Mutating a minibinder against a KTSC domain

Our target is a KTSC domain-containing protein from Methylococcaceae.

Target sequence: MPELSEPVAVVAEGAEFALLSYGDGSTYALRAKEEHSAVYFEGEERDAFLAEYESVKSQYPGYTADQVLAQLWDQGGYSWMAVHDDEL

Starting binder: SSPEAEADAVIEVMVTRMARRRGLSPDQRRIAREIIRERRDAILDVVEEIAARGVPIRLTSDGDMRVANSALQRAFGRIAGSATDAFLRRIRQ

In silico complex, binder last:
Amino acid sequence: MPELSEPVAVVAEGAEFALLSYGDGSTYALRAKEEHSAVYFEGEERDAFLAEYESVKSQYPGYTADQVLAQLWDQGGYSWMAVHDDEL
Amino acid sequence: SSPEAEADAVIEVMVTRMARRRGLSPDQRRIAREIIRERRDAILDVVEEIAARGVPIRLTSDGDMRVANSALQRAFGRIAGSATDAFLRRIRQ
Repeated sequence: MPELSEPVAVVAEGAEFALLSYGDGSTYALRAKEEHSAVYFEGEERDAFLAEYESVKSQYPGYTADQVLAQLWDQGGYSWMAVHDDEL
Repeated sequence: SSPEAEADAVIEVMVTRMARRRGLSPDQRRIAREIIRERRDAILDVVEEIAARGVPIRLTSDGDMRVANSALQRAFGRIAGSATDAFLRRIRQ
């Protein structure tokens, strides 16, 4: 489990979701704020997630940050990979 | 347990998770179950892949599911997401 202190960048953020970058881009987190949960991505899984994120933005150019990230969280199935903050 | 029985158990986990997250009424839960059952073949395919690879899977009575392979766990999540979209279309005008 990655030990993360603070994000170094906020890639996208709305009221319900955030996509955060840690380190020098080695780890990303898709966070669902009200669920107190996040999915963490490194290596090949990070690259695949980021490609999918860009694809959703391209498919739905009018979506807000929350809508793009919700599409990934819900329809993309990433919520099923999430770690609750208490599960560290 | 047979792959068919395990697929049925996964279906019930998906129903439980959708009902909890969205506060479904009993009638809405029944509709959600019908929609998730339409995806039984896809669920069974993932269950059979899990079995073929010897990947541990755990299901709990409170609707949690852990697959010791993140891609396979996400595959269930994508099926559940498809079912959620279909459910929302069914109950909207």

Every structure and every effect on binding that follows comes from a computer model, and none has been measured.

We begin with M65Y+G77V+A80W. The binder's Met65, on strand 2, and Ala80, on helix 3, both rest against target Trp80, while its Gly77, also on helix 3, grazes target Asp74, Gly77 and Trp80. If I had to sum up the predicted binding in a word, it'd be better, and by a lot. The binder shifts, and its Tyr65 only brushes target Trp80. Its Val77 meets target Gly77, Tyr78, Trp80 and Met81, and its new Trp80 lies against target Gly77 and Trp80 and hydrogen-bonds to Ser79. Burying more nonpolar surface may help, though I can't credit any one mutation. This mutant becomes the incumbent, the design we build on.

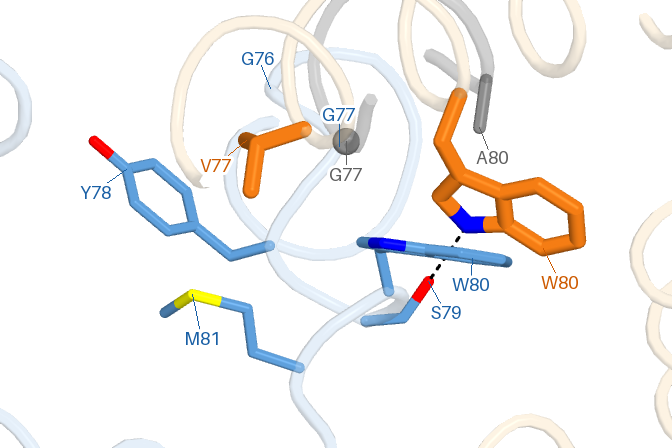
G77V+A80W beside target Gly77, Ser79 and Trp80, with old side chains gray, new ones orange and target residues blue. Throughout, dashed lines are the polar contacts of just the one model drawn; the description keeps to bonds found in a majority of the models.

Next is R21T. The binder's Arg21, on helix 1, hydrogen-bonds to the backbone of target Ser79. As for this mutant, it is predicted to bind far more loosely. The model can't place it reliably, perhaps because threonine is too short to reach that backbone.

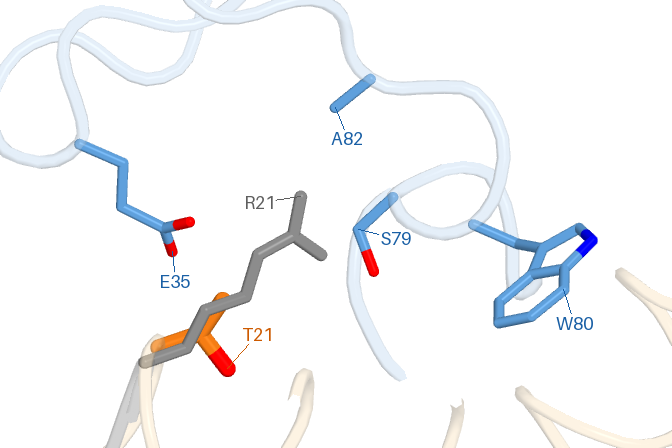
R21T near target Glu35, Ser79 and Trp80.

R21S puts serine in place of the same arginine and its bond to target Ser79. The binder bearing R21S is expected to stick far worse than the incumbent. Again no dependable pose emerges, suggesting that a small hydroxyl group can't replace arginine's length and charge.

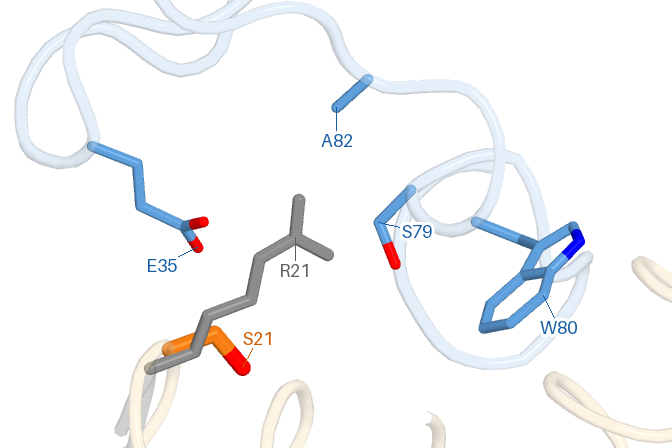
R21S near target Glu35, Ser79 and Trp80.

Now take Q73F+W80M+G81K, all on helix 3. The binder's Gln73 leans on target Met81, its Trp80 contacts target Gly77, Ser79 and Trp80, and its Gly81 skims target Asp74 through Gly77. The short version: likely much worse binding. With three changes and no trustworthy complex, I can't say which does the harm.

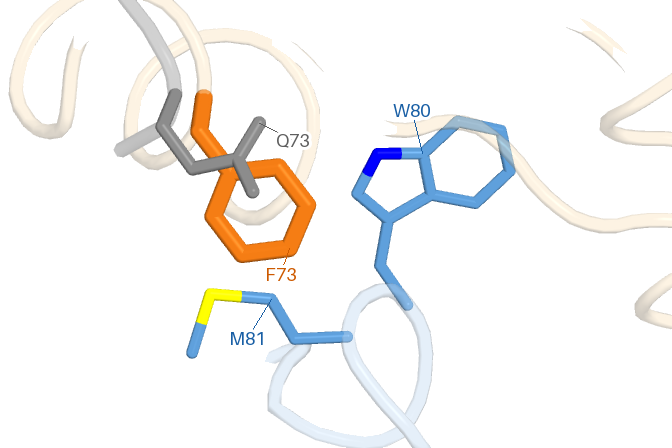
Q73F beside target Trp80 and Met81.

R21T+Q73M+D85P changes the residues touching target Ser79, Met81 and Gln75, respectively. Predicted binding, given these mutations, drops sharply, and the binder finds no settled position. R21T is already damaging alone, and proline may also distort helix 3.

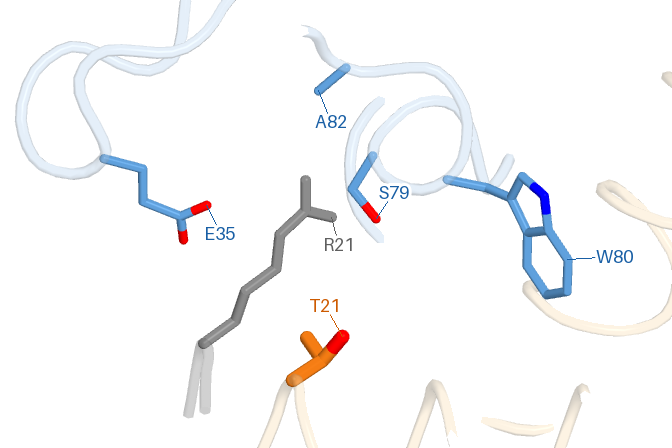
R21T with target Ser79, Trp80 and Ala82.

Consider R17F+Q73I+R74K. The binder's Arg17, on helix 1, lies against target Trp80 and hydrogen-bonds to its backbone. On helix 3, Gln73 touches target Met81, and Arg74 makes a salt bridge to target Glu52 and a hydrogen bond to Tyr78. With these mutations, modelled binding weakens greatly. The pose is uncertain, but lost polar bonds are a plausible cause, since phenylalanine's side chain donates none and lysine has fewer donors than arginine.

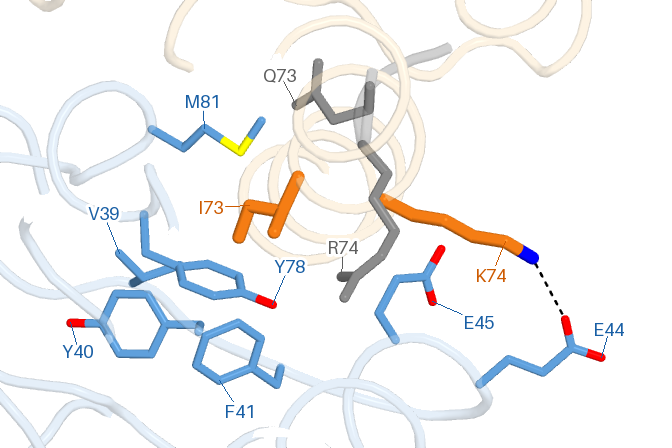
Q73I+R74K near target Glu45, Tyr78 and Met81.

R17E reverses the charge of the binder arginine that holds target Trp80. If I had to sum up the prediction in a word, it'd be worse, and greatly so. No convincing complex forms. Glutamate can't donate a hydrogen bond to backbone oxygen, and this acidic target probably repels it.

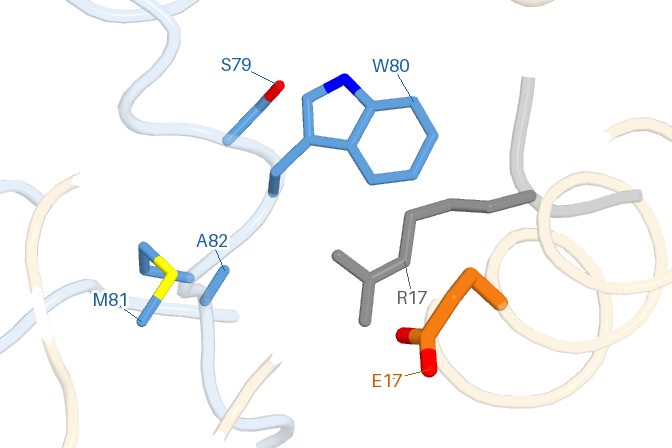
R17E beside target Ser79, Trp80 and Met81.

In R21K+V77G+G81K, we change the arginine bonded to target Ser79, the valine nestled against target Gly77, Tyr78, Trp80 and Met81, and the glycine skimming target Asp74 through Gly77. As for this combination, it is computed to bind more loosely. The binder moves, leaving its Lys21 and Gly77 with only glancing contacts. Its Lys81 makes a salt bridge to target Glu52, bonds to the Gly76 backbone and lies along Tyr78 and Met81. Meanwhile, binder Arg22 loses its salt bridge to target Asp74, so the attractive new contacts apparently don't repay what is given up.

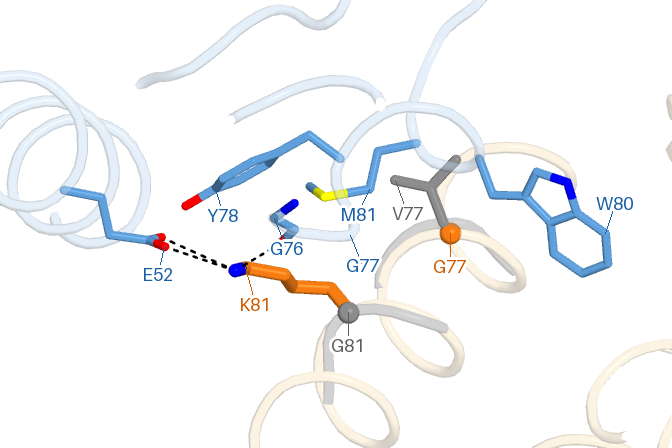
V77G+G81K near target Glu52, Gly76 and Tyr78.

Then comes D62K+V77E+G81N. The binder's Asp62 sits in a loop with no steady target contact, its Val77 sits against target Tyr78, Trp80 and Met81, and its Gly81 brushes target Gly76 and its neighbors. The binder bearing these mutations is predicted to stick far worse than the incumbent. Its placement is unresolved, though burying glutamate among nonpolar groups could be costly.

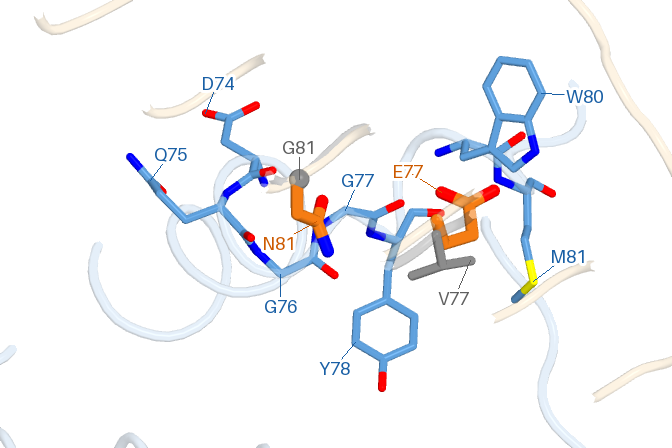
V77E+G81N near target Asp74, Tyr78 and Trp80.

S70Y+V77K+D85N runs along helix 3, where Ser70 grazes target Glu45, Val77 meets the patch around target Trp80, and Asp85 rests on target Gln75. The short version: likely far weaker binding. The model offers no firm pose. A charge at binder position 77 is again a suspect, but it isn't tested alone.

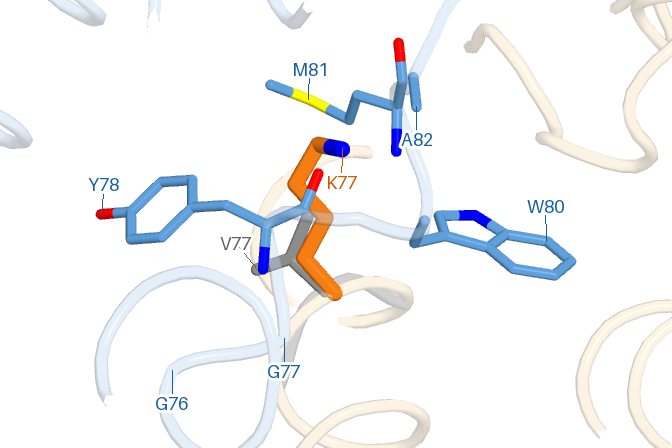
V77K beside target Tyr78, Trp80 and Met81.

V77G+W80F+D85L alters two binder residues that press on target Gly77 and Trp80, plus the aspartate against target Gln75. Computed binding, given this trio, drops steeply. In a shifted pose, binder Gly77 makes little contact, Phe80 still meets target Trp80, and Leu85 touches target Asp74. Phenylalanine offers a smaller ring and leucine removes a polar group, and either might contribute.

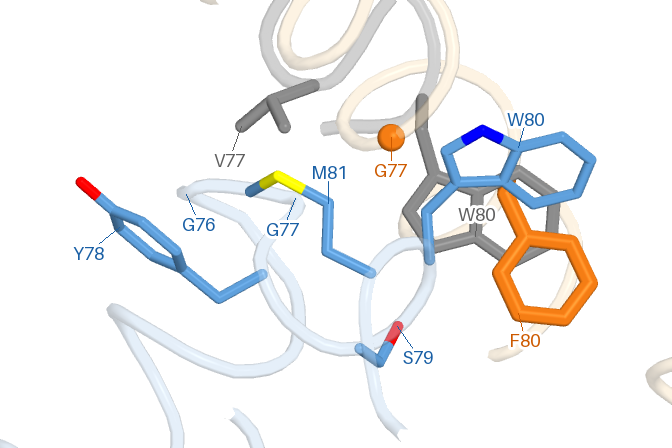
V77G+W80F beside target Gly77, Ser79 and Trp80.

Now G81K by itself, replacing the glycine that skims target Asp74 through Gly77. With G81K, predicted binding weakens severely, and there is no credible pose. Lysine does find a place alongside R21K+V77G, so whether it fits probably depends on how the binder sits.

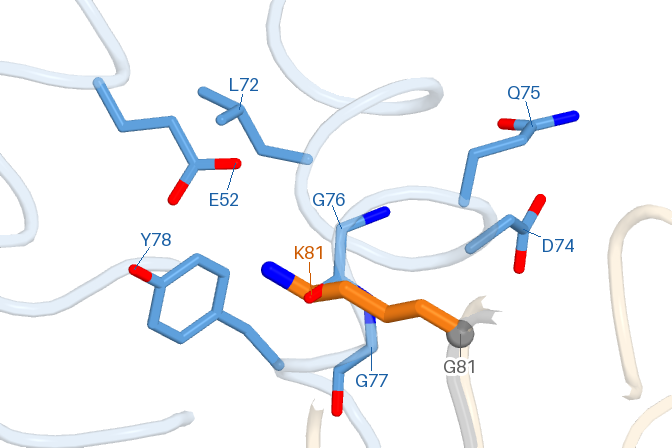
G81K near target Glu52, Gly76 and Tyr78.

D62G changes only the binder's loop aspartate, which has no regular partner on the target. If I had to sum up its predicted effect in a word, it'd be worse, by a wide margin. The new Gly62 just brushes target Glu87, and the contacts don't explain the loss. A floppier loop is one guess.

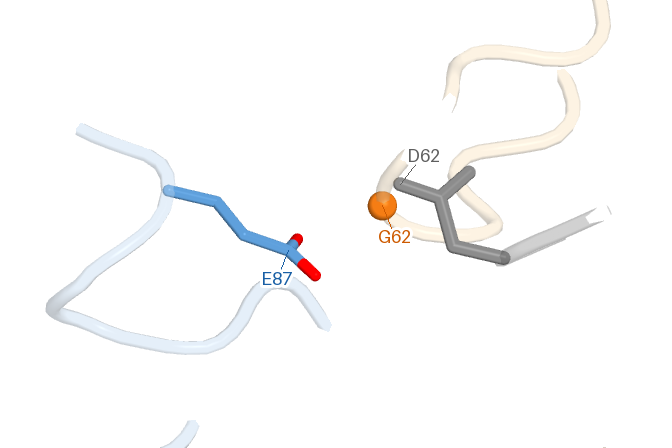
D62G near target Glu87.

R17Q returns us to the binder arginine that touches target Trp80 and bonds to its backbone. As for glutamine here, it is expected to make binding far looser. The model can't settle on a complex. Since a neutral replacement suffers as well as an acidic one, arginine's reach or positive charge seems to matter.

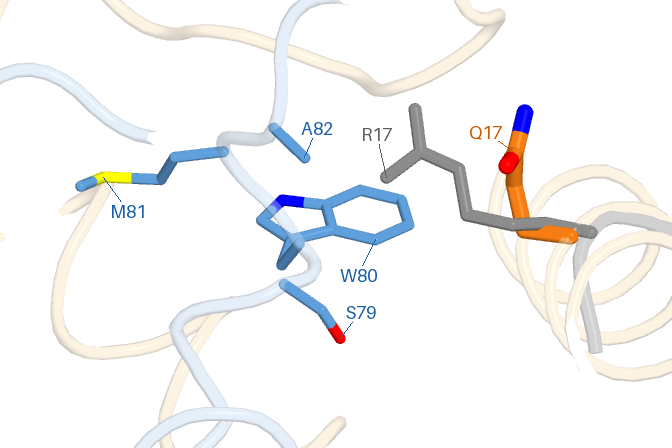
R17Q beside target Ser79, Trp80 and Met81.

R17V+R22M+R74Y replaces three binder arginines. Arg17 holds target Trp80, Arg22 on helix 1 pairs with target Asp74, and Arg74 engages target Glu52 and Tyr78. The binder bearing this set is modelled as sticking far worse than the incumbent. It has no reliable pose, plausibly because so much of the charge complementing the target is gone.

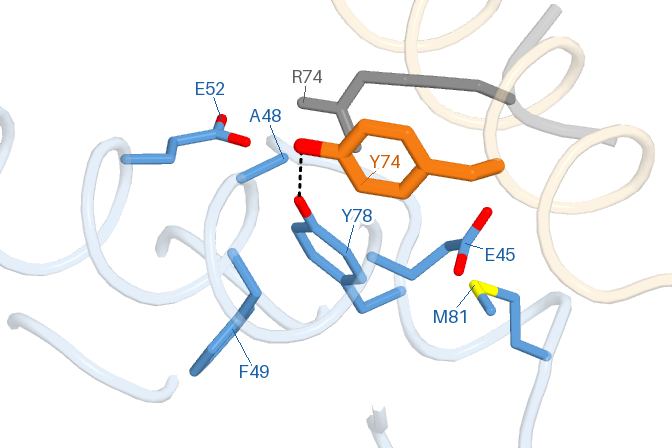
R74Y near target Glu52, Tyr78 and Met81.

G81A adds a methyl group where helix 3 passes target Asp74 through Gly77. The short version: likely much poorer binding. The binder can't be placed with confidence, which suggests that the incumbent's arrangement leaves almost no room here.

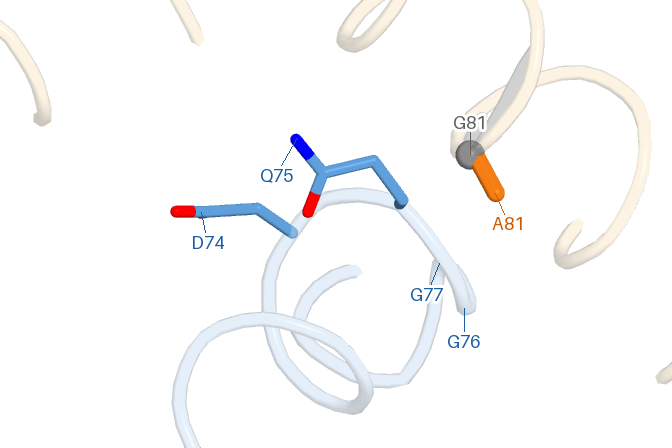
G81A beside target Asp74, Gln75, Gly76 and Gly77.

G81K+T84I+D85E changes that same glycine together with binder Thr84 and Asp85, which rest on target Asp74 and Gln75. Predicted binding, given these changes, drops heavily, with no clear pose. G81K alone does similar damage, so we learn little about its companions.

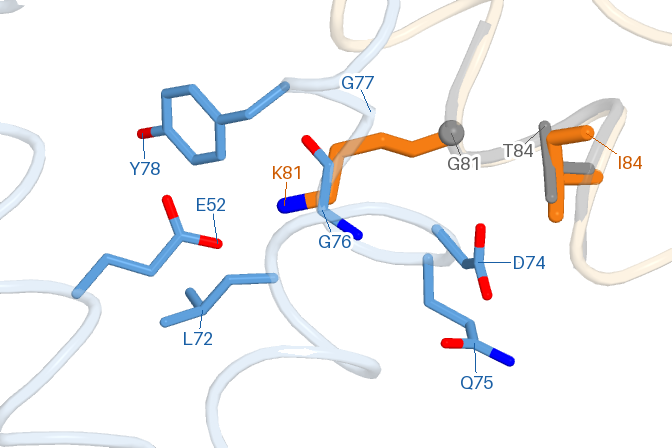
G81K+T84I near target Asp74, Gln75 and Gly76.

Next, V77G alone removes the binder side chain lying against target Gly77, Tyr78, Trp80 and Met81. With V77G, predicted binding improves greatly, and this mutant becomes the incumbent. The glycine hardly touches the target, but binder Arg21 gains a salt bridge to target Asp74, and Arg66, on strand 2, gains one to target Glu87. Binder Arg17 trades its hydrogen bond to the target Trp80 backbone for bonding to Ser79, while binder Trp80 lets go of target Gly77 and Ser79. My inference is that valine, for all its contacts, holds the binder away from a better fit. The earlier losses in mutants containing V77G then point to the accompanying mutations.

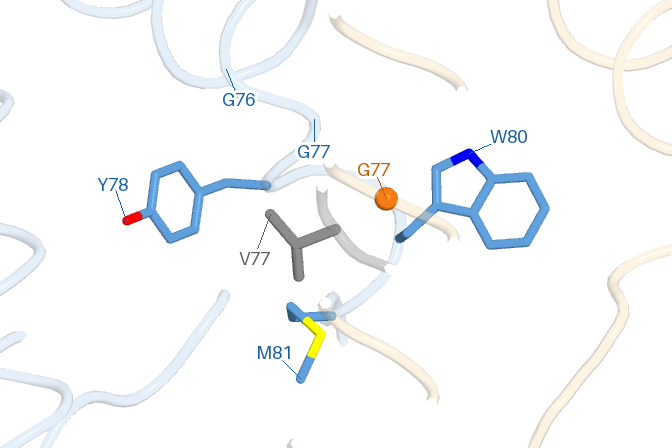
V77G beside target Gly77, Tyr78, Trp80 and Met81.

On this incumbent we try R21Y+R74G+F76Q. The binder's Arg21 pairs with target Asp74, its Arg74 engages target Glu52, Gly76, Tyr78 and Met81, and its Phe76, on helix 3, leans on target Trp80. If I had to sum up the prediction in a word, it'd be worse, and much worse. No secure pose remains, probably because salt bridges and aromatic packing disappear together.

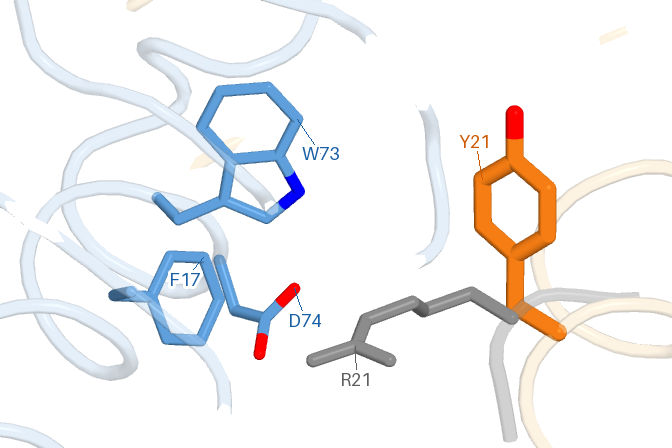
R21Y near target Phe17, Trp73 and Asp74.

The best design overall is therefore the starting binder with M65Y+A80W, with position 77 back at glycine. It is predicted to bind far better than the start, although neither mutation is tested alone.

Final binder: SSPEAEADAVIEVMVTRMARRRGLSPDQRRIAREIIRERRDAILDVVEEIAARGVPIRLTSDGDYRVANSALQRAFGRIWGSATDAFLRRIRQ

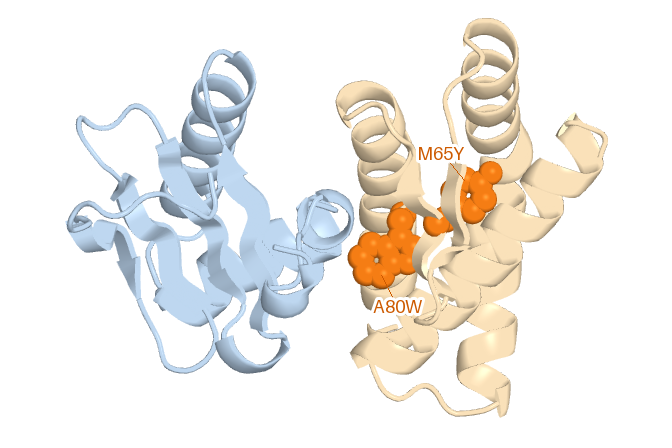
The final complex, with the target pale blue, the binder pale orange and the M65Y+A80W side chains as orange spheres.

So what does this target want? The predictions favor surrounding its Trp80 with long or aromatic side chains, here the binder's Met14, Arg17, Gln73, Phe76 and Trp80. Binder Tyr65 belongs to the favored design too, though it has no clear contact. They also favor arginines that reach acids and backbone oxygens: binder Arg17 to target Ser79, Arg21 and Arg22 to target Asp74, Arg66 to target Glu87, and Arg74 to target Glu52. Single mutations support Arg17 and Arg21, while the case for the others rests on contacts or combined mutations. Further along helix 3, Thr84, Asp85 and Leu88 cover target Asp74 and Gln75.

Where that helix passes the target's Gly76 and Gly77, the predictions favor glycine at binder positions 77 and 81. They argue against adding bulk or charge there, against shortening or neutralizing binder Arg17 and Arg21, and against swapping binder Asp62 for glycine, even though it seems to touch so little.